Q: The target is a YlxP-like protein from Marinococcus: MIGVVHVECMLYEASHLKQKRAVLQSVKTKLKQRNLSVAETDYQELWQRAALSIVNVHNEKAGAEKELQRAIHMIESYTEWEITSVHYEWL

The starting binder is a nanobody, numbered sequentially along its chain: QVQLVESGGGLVRTGGSLRLSCAASGSTSGRLIFKWYRQAPGLQREWIATISSTGRARYASSVEGRFTGSRENEETVYLYLNNLEPEDTAVYYCEVLSLYTGKTYWGQGTQVTVSS

Computed backbone of the complex, before any changes:
């Protein structure tokens, strides 16, 4: 089972692309430490928005769901942004 | 399943105030984002506020400074409508996004009528 979650975030106080990229780098590092694949999928040139896609492989859908939910919880823990949309896919 | 109940609408004179509420119930495991919309007769539905899963609120420019969103708890939010004008007359809708399922749910709407 392959699980994907697509996440969009708003960065209310960002004034530079550099500030956004610092948050993204931290998030990507932590997700990779959990053996999750992660990519920035849109808004690369915008300060106030970010889009991430996170992928995992698990032998059961319930396990993939829990890993993706843990990823969402970790992303939510960053006060620099707020999650604005979430979309799950199963492959 | 998540069910939403909006309440607090009514008839109020210009300059008056109302408090709208949106309560989610049912299987709500996870964090919720609440959004408020309104729709006046003959117009498109308009986003007016978002209350994030952490309690931060953002507003459309048309209502900023007059409307205040707050989070009572993980399943309930309020929208305080102050200094109401006749142009604020609309059905007010609550939408919720569940962060752990990605599913969205809508309430039935609550009517706000502002008389001159």

A: All the structures and effects discussed here are computed predictions, not measurements.

Q: In the binder's CDR3, Y100 touches target Q69 and I72 and hydrogen-bonds to H73 and, through its backbone, Q69. Is Y100G an upgrade?

A: No, more of a predicted sidegrade, so the starting design remains the template. Glycine keeps only the backbone bond, while binder R58 gains a salt bridge to target E82. The ring seems dispensable.

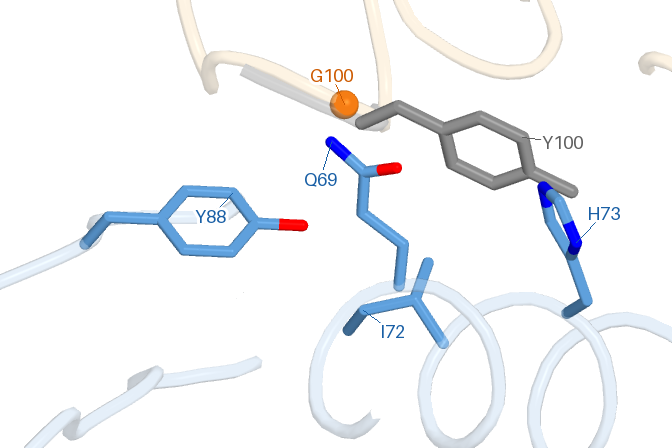
Y100G beside target Q69, I72, H73 and Y88, with the old side chain gray, the new residue orange and the target's residues blue. These views use one predicted model apiece and draw its polar contacts as dashes; the description keeps to bonds found in a majority of the models.

Q: Binder S53, in CDR2, hydrogen-bonds to target E76. Evaluate S53N: better binder, worse binder, or equivalent?

A: Equivalent, as modelled. Asparagine keeps the bond and also rests against E76, while binder S52 loses some contact with target E82. Either small polar side chain appears adequate.

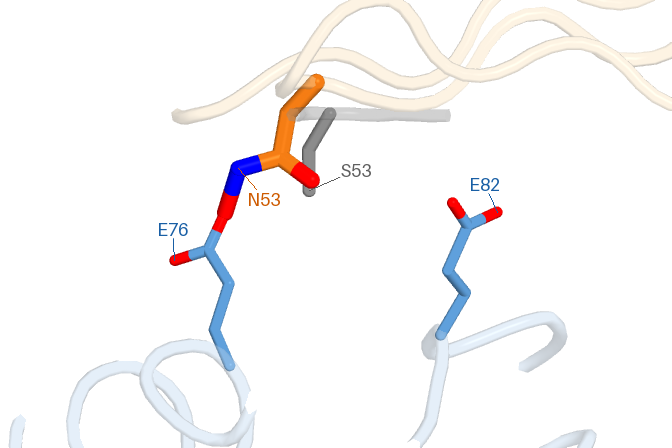
S53N with target E76 and E82.

Q: Binder L99, in CDR3, lies against target I83 and makes a backbone hydrogen bond to Y88. How does the L99F mutant fare against the template?

A: It is predicted to fare far worse, with no reliable binding geometry. Phenylalanine is hydrophobic too, but its broad, rigid ring may not fit where leucine does.

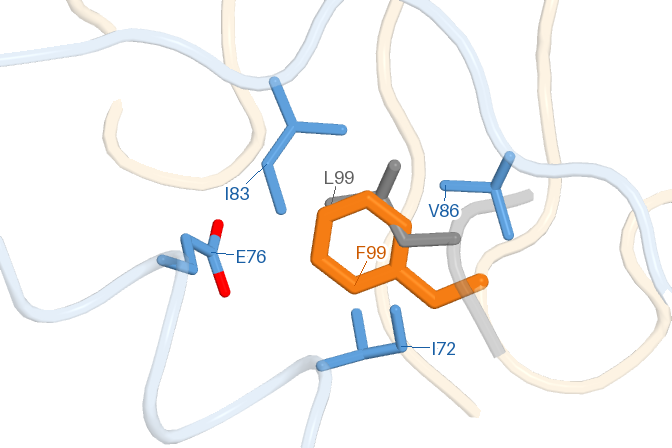
L99F with target I72, E76, I83 and V86.

Q: Binder T101, in CDR3, only grazes target Y88. Is T101N worth pursuing?

A: Not for binding, which is predicted to be unchanged. Asparagine likewise just brushes Y88, suggesting a peripheral position. Binder R56 loses its salt bridge to target E82 at no evident cost.

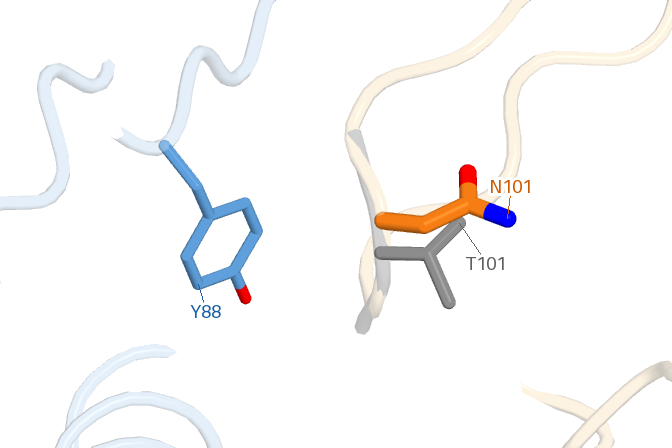
T101N beside target Y88.

Q: Binder R58, in CDR2, leans on target Y12 and hydrogen-bonds to it. Would you expect R58W to help engagement?

A: No, predicted engagement seems unaffected. Tryptophan loses the bond but touches Y12 and T84, and binder I33, R56 and L97 pick up target T84, Y12 and V86, respectively. The added packing may offset the lost polar interaction.

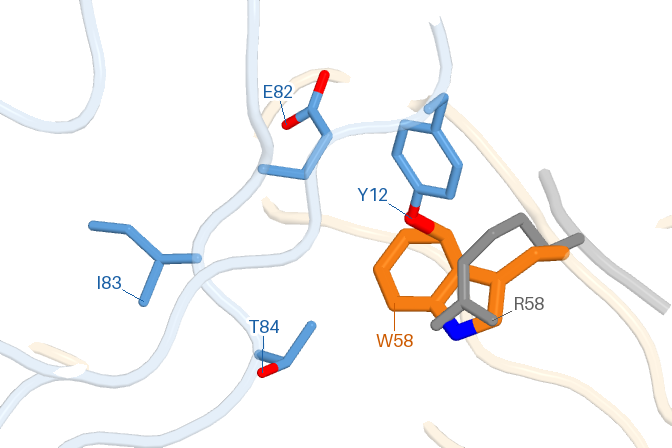
R58W with target Y12, E82, I83 and T84.

Q: My colleague thinks Y100E, which removes the binder's ring from target Q69, I72 and H73, binds more poorly than the template. Is that true?

A: No, predicted binding is comparable. Glutamate still touches Q69 and keeps the backbone bond, while binder R31 shifts toward target H73. Even a negative charge seems acceptable here.

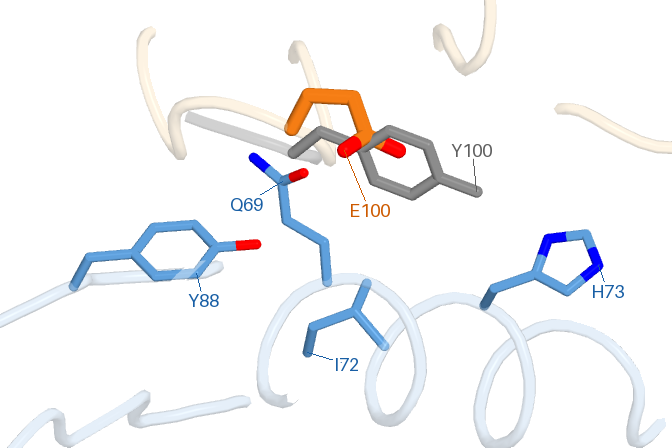
Y100E with target Q69, I72, H73 and Y88.

Q: Returning to binder T101, at the fringe of target Y88, is T101L an upgrade?

A: No, the prediction is a sidegrade. Leucine hardly reaches Y88 either. With so little contact, it probably matters little whether this side chain is polar or hydrophobic.

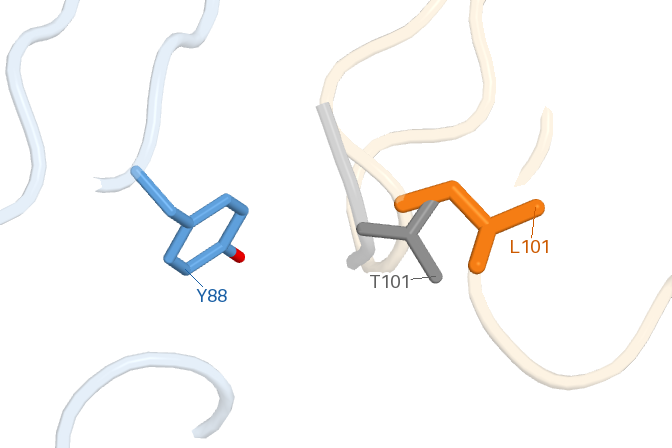
T101L beside target Y88.

Q: Binder G102, in CDR3, makes only slight contact with target V86 and Y88. Evaluate G102Y: better, worse, or equivalent?

A: A far worse binder in the prediction, with no trustworthy placement on the target. There may be no room for a side chain, or the loop may need a backbone shape that favors glycine.

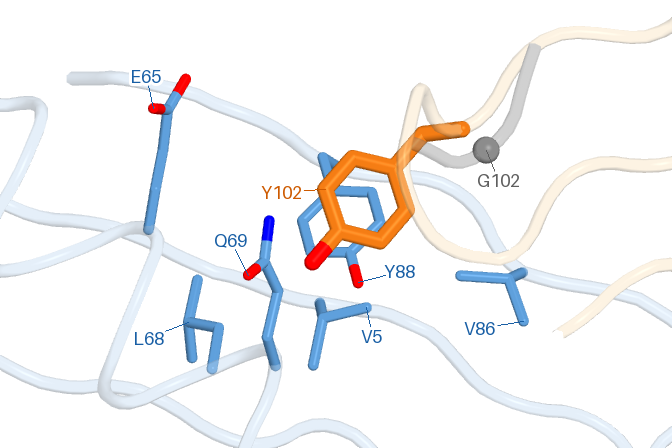
G102Y, overlaid on the template's pose, with target V5, E65, L68, Q69, V86 and Y88.

Q: How does Y100S fare, with a small polar group replacing the binder's ring against target Q69, I72 and H73?

A: About equally, as computed. Serine only skims Q69 and Y88, and even the backbone bond disappears, while binder R31 again moves toward target H73. Tyrosine's contacts apparently contribute little overall.

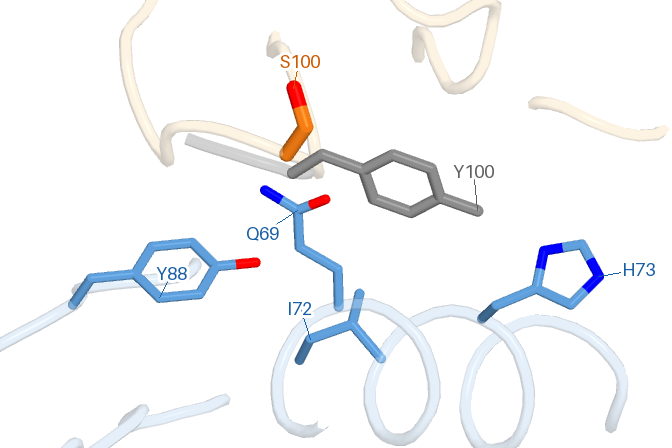
Y100S with target Q69, I72, H73 and Y88.

Q: Is G102N worth pursuing, given the binder glycine's light contact with target V86 and Y88?

A: No, it is predicted to bind far worse, and its position on the target is uncertain. Asparagine is smaller than tyrosine and often substitutes for glycine in turns, so even modest bulk may be too much.

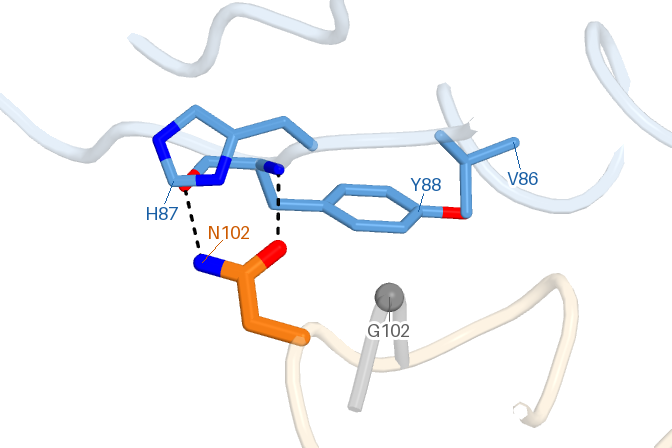
G102N with target V86, H87 and Y88.

Q: Binder R56, in CDR2, hydrogen-bonds to the backbone of target T79 and lies against E82, forming a salt bridge. Would you expect R56K to help?

A: No, modelled engagement is about the same. Lysine keeps the charge but loses those interactions, merely brushing T79. They may be worth little, as is common for polar contacts exposed to water.

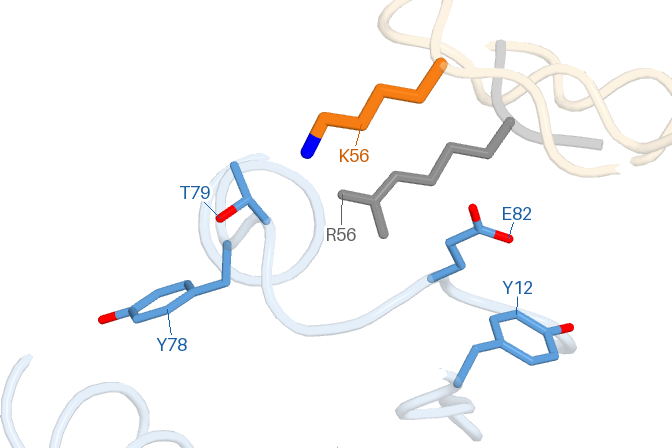
R56K with target Y12, Y78, T79 and E82.

Q: Binder L97, in CDR3, rests against target S85. Is my colleague right that L97D binds more poorly than the template?

A: Yes, the prediction is far poorer, with no dependable docked arrangement. Other mutants lose the S85 contact harmlessly, so the likelier problem is a charge in a sheltered spot, or loss of leucine's support for the loop.

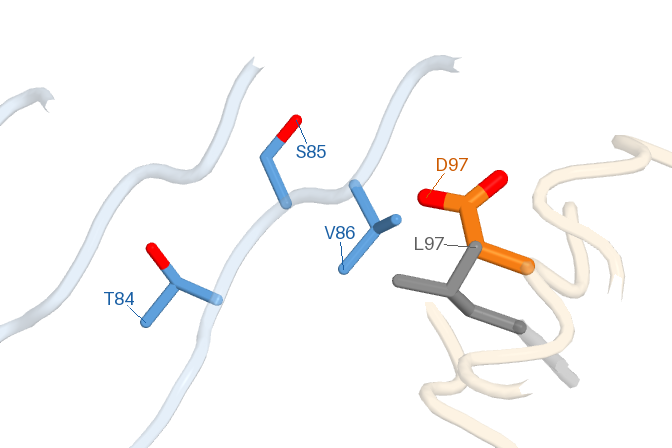
L97D with target T84, S85 and V86.

Q: Binder S52, in CDR2, touches target E82 and hydrogen-bonds to it. Is S52N an upgrade?

A: Yes, a predicted upgrade, and it becomes the template. Asparagine itself has no consistent target contact. Binder R56 now lies against target T79 and R58 against E82, while Y100 loses its backbone bond to Q69. The interface seems to resettle, but these contacts don't explain the gain.

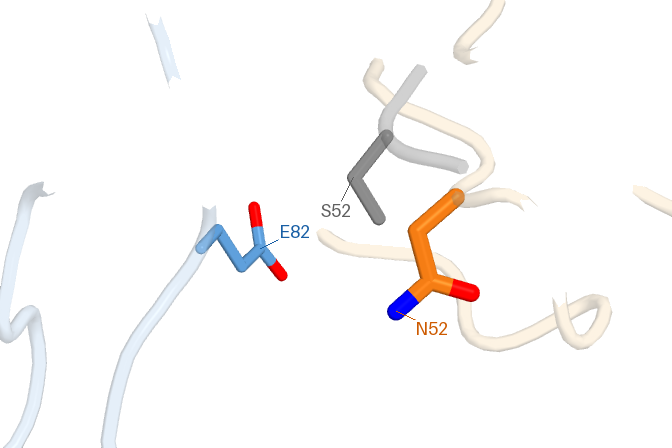
S52N beside target E82.

Q: In this template, binder Y100 touches only target Q69. Evaluate Y100G here: better, worse, or equivalent?

A: Equivalent in the model, so tyrosine stays. Glycine just grazes Q69 and Y88, and the ring again looks expendable.

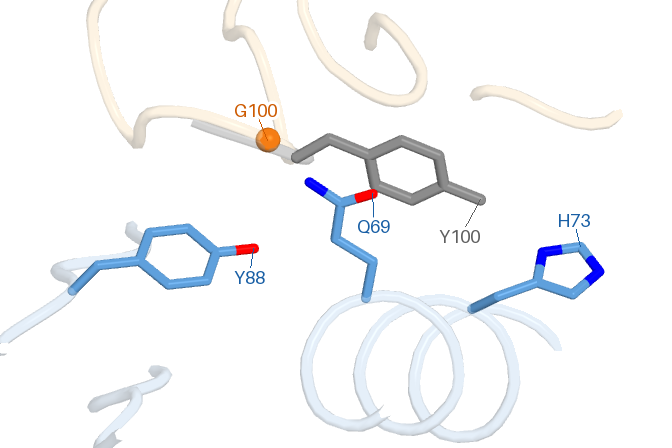
Y100G in the S52N template, with target Q69, H73 and Y88.

Q: Binder T54, in CDR2, now has no persistent contact with the target. How does T54Y fare?

A: It is predicted to fare better and is carried forward. Tyrosine lies along the target helix at H73, E76 and S77, with hydrogen bonding to H73, including its backbone. Its reach and hydroxyl probably let it use surface that threonine misses, outweighing the loss of binder R31's salt bridge to E76.

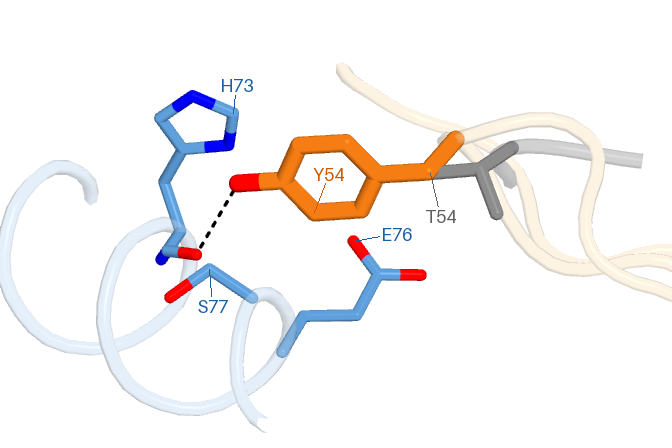
T54Y with target H73, E76 and S77.

Q: With S52N and T54Y in place, binder Y100 still rests against target Q69. Is Y100G worth pursuing in this setting?

A: Yes, it is predicted to bind better and joins the template. Glycine scarcely touches Q69 and Y88, but binder N52 now meets target E76, while L99 gives up E76 and I83. Perhaps, with Y54 holding the helix, a smaller and more flexible residue lets the binder settle. The same replacement was neutral before, so its value seems to depend on context.

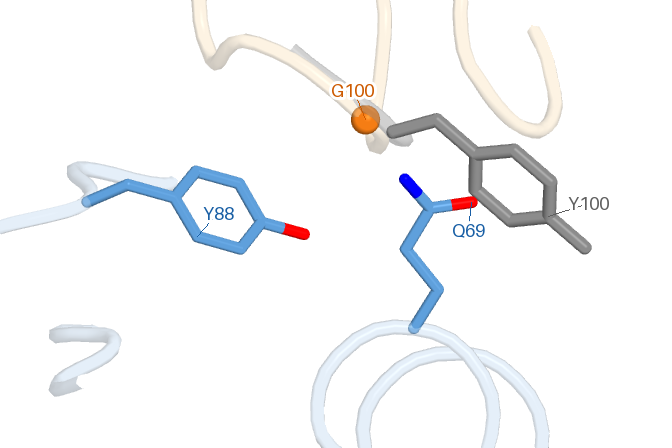
Y100G in the S52N and T54Y template, with target Q69 and Y88.

Q: Binder L99 now sits against target I72 and retains its backbone bond to Y88. Would you expect L99W to help?

A: No, it is predicted to hinder engagement greatly. Tryptophan keeps both interactions and adds target I83 and V86, while binder I33 loses target E76. More contact need not mean a better fit: like phenylalanine, it is probably too bulky here.

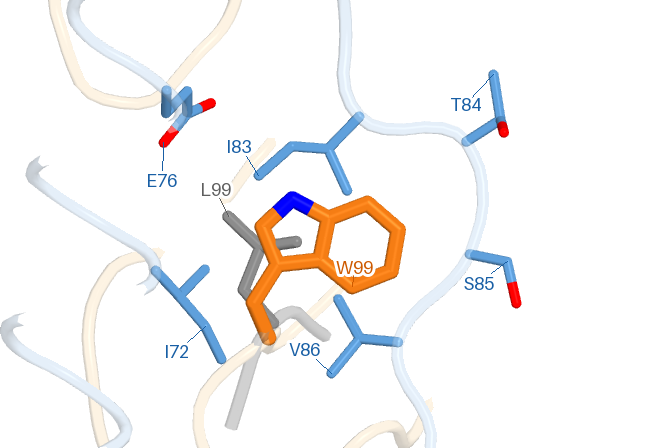
L99W with target I72, E76, I83, T84, S85 and V86.

Q: My colleague thinks G102R, replacing the binder glycine near target V86 and Y88, binds more poorly than the template. Do you agree?

A: Yes, predicted binding is far poorer, and no credible pose emerges. Aromatic, polar and charged replacements all fare badly, which points to a need for glycine's small size or backbone freedom.

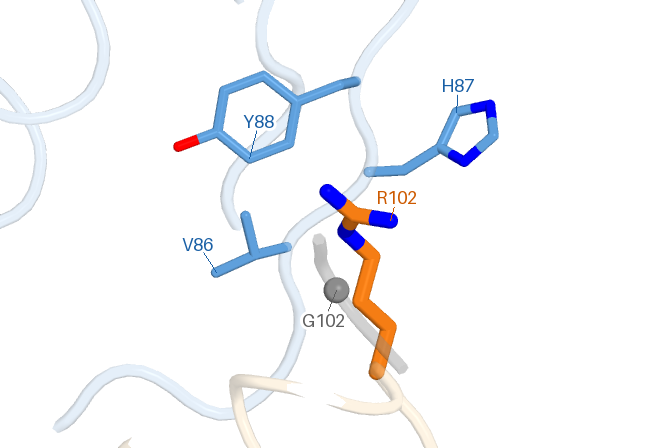
G102R with target V86, H87 and Y88.

Q: Which design is best overall?

A: The one carrying S52N, T54Y and Y100G, predicted to bind far better than the start and with a confidently modelled interface: QVQLVESGGGLVRTGGSLRLSCAASGSTSGRLIFKWYRQAPGLQREWIATINSYGRARYASSVEGRFTGSRENEETVYLYLNNLEPEDTAVYYCEVLSLGTGKTYWGQGTQVTVSS

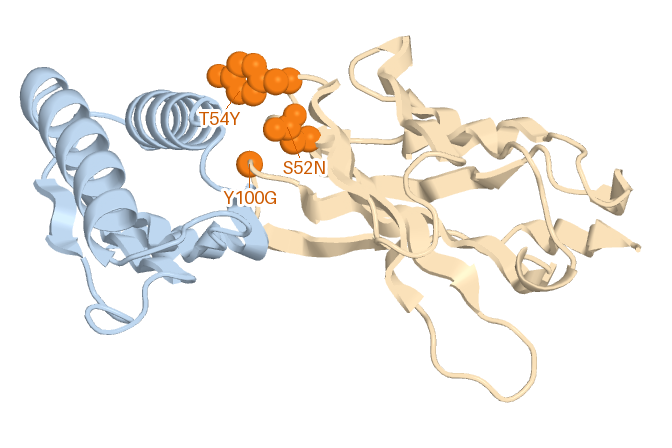
The final complex, with the target pale blue, the binder pale orange and side chains that differ from the start as orange spheres.

Q: What does this target want from a binder?

A: The predictions favor covering the target's helical face at I72, H73, E76 and S77. Binder tyrosine 54 supplies a ring and hydrogen bonding at H73, joined by R31. Around target E76 sit binder I33, asparagine 52 and a small hydrogen-bonding residue at 53. Binder R56 meets target T79, and R58 engages Y12 and E82, though lysine at 56 and tryptophan at 58 were each tolerated in the starting design.

In CDR3, the predictions favor leucine at binder position 99, with its side chain against target I72 and its backbone bonded to Y88. They also favor leucine at 97, glycine at 102 and, once N52 and Y54 are present, glycine at 100, while 101 appears permissive. They argue against aromatic bulk at 99, a negative charge at 97 and side chains at 102, however slight that glycine's contact looks.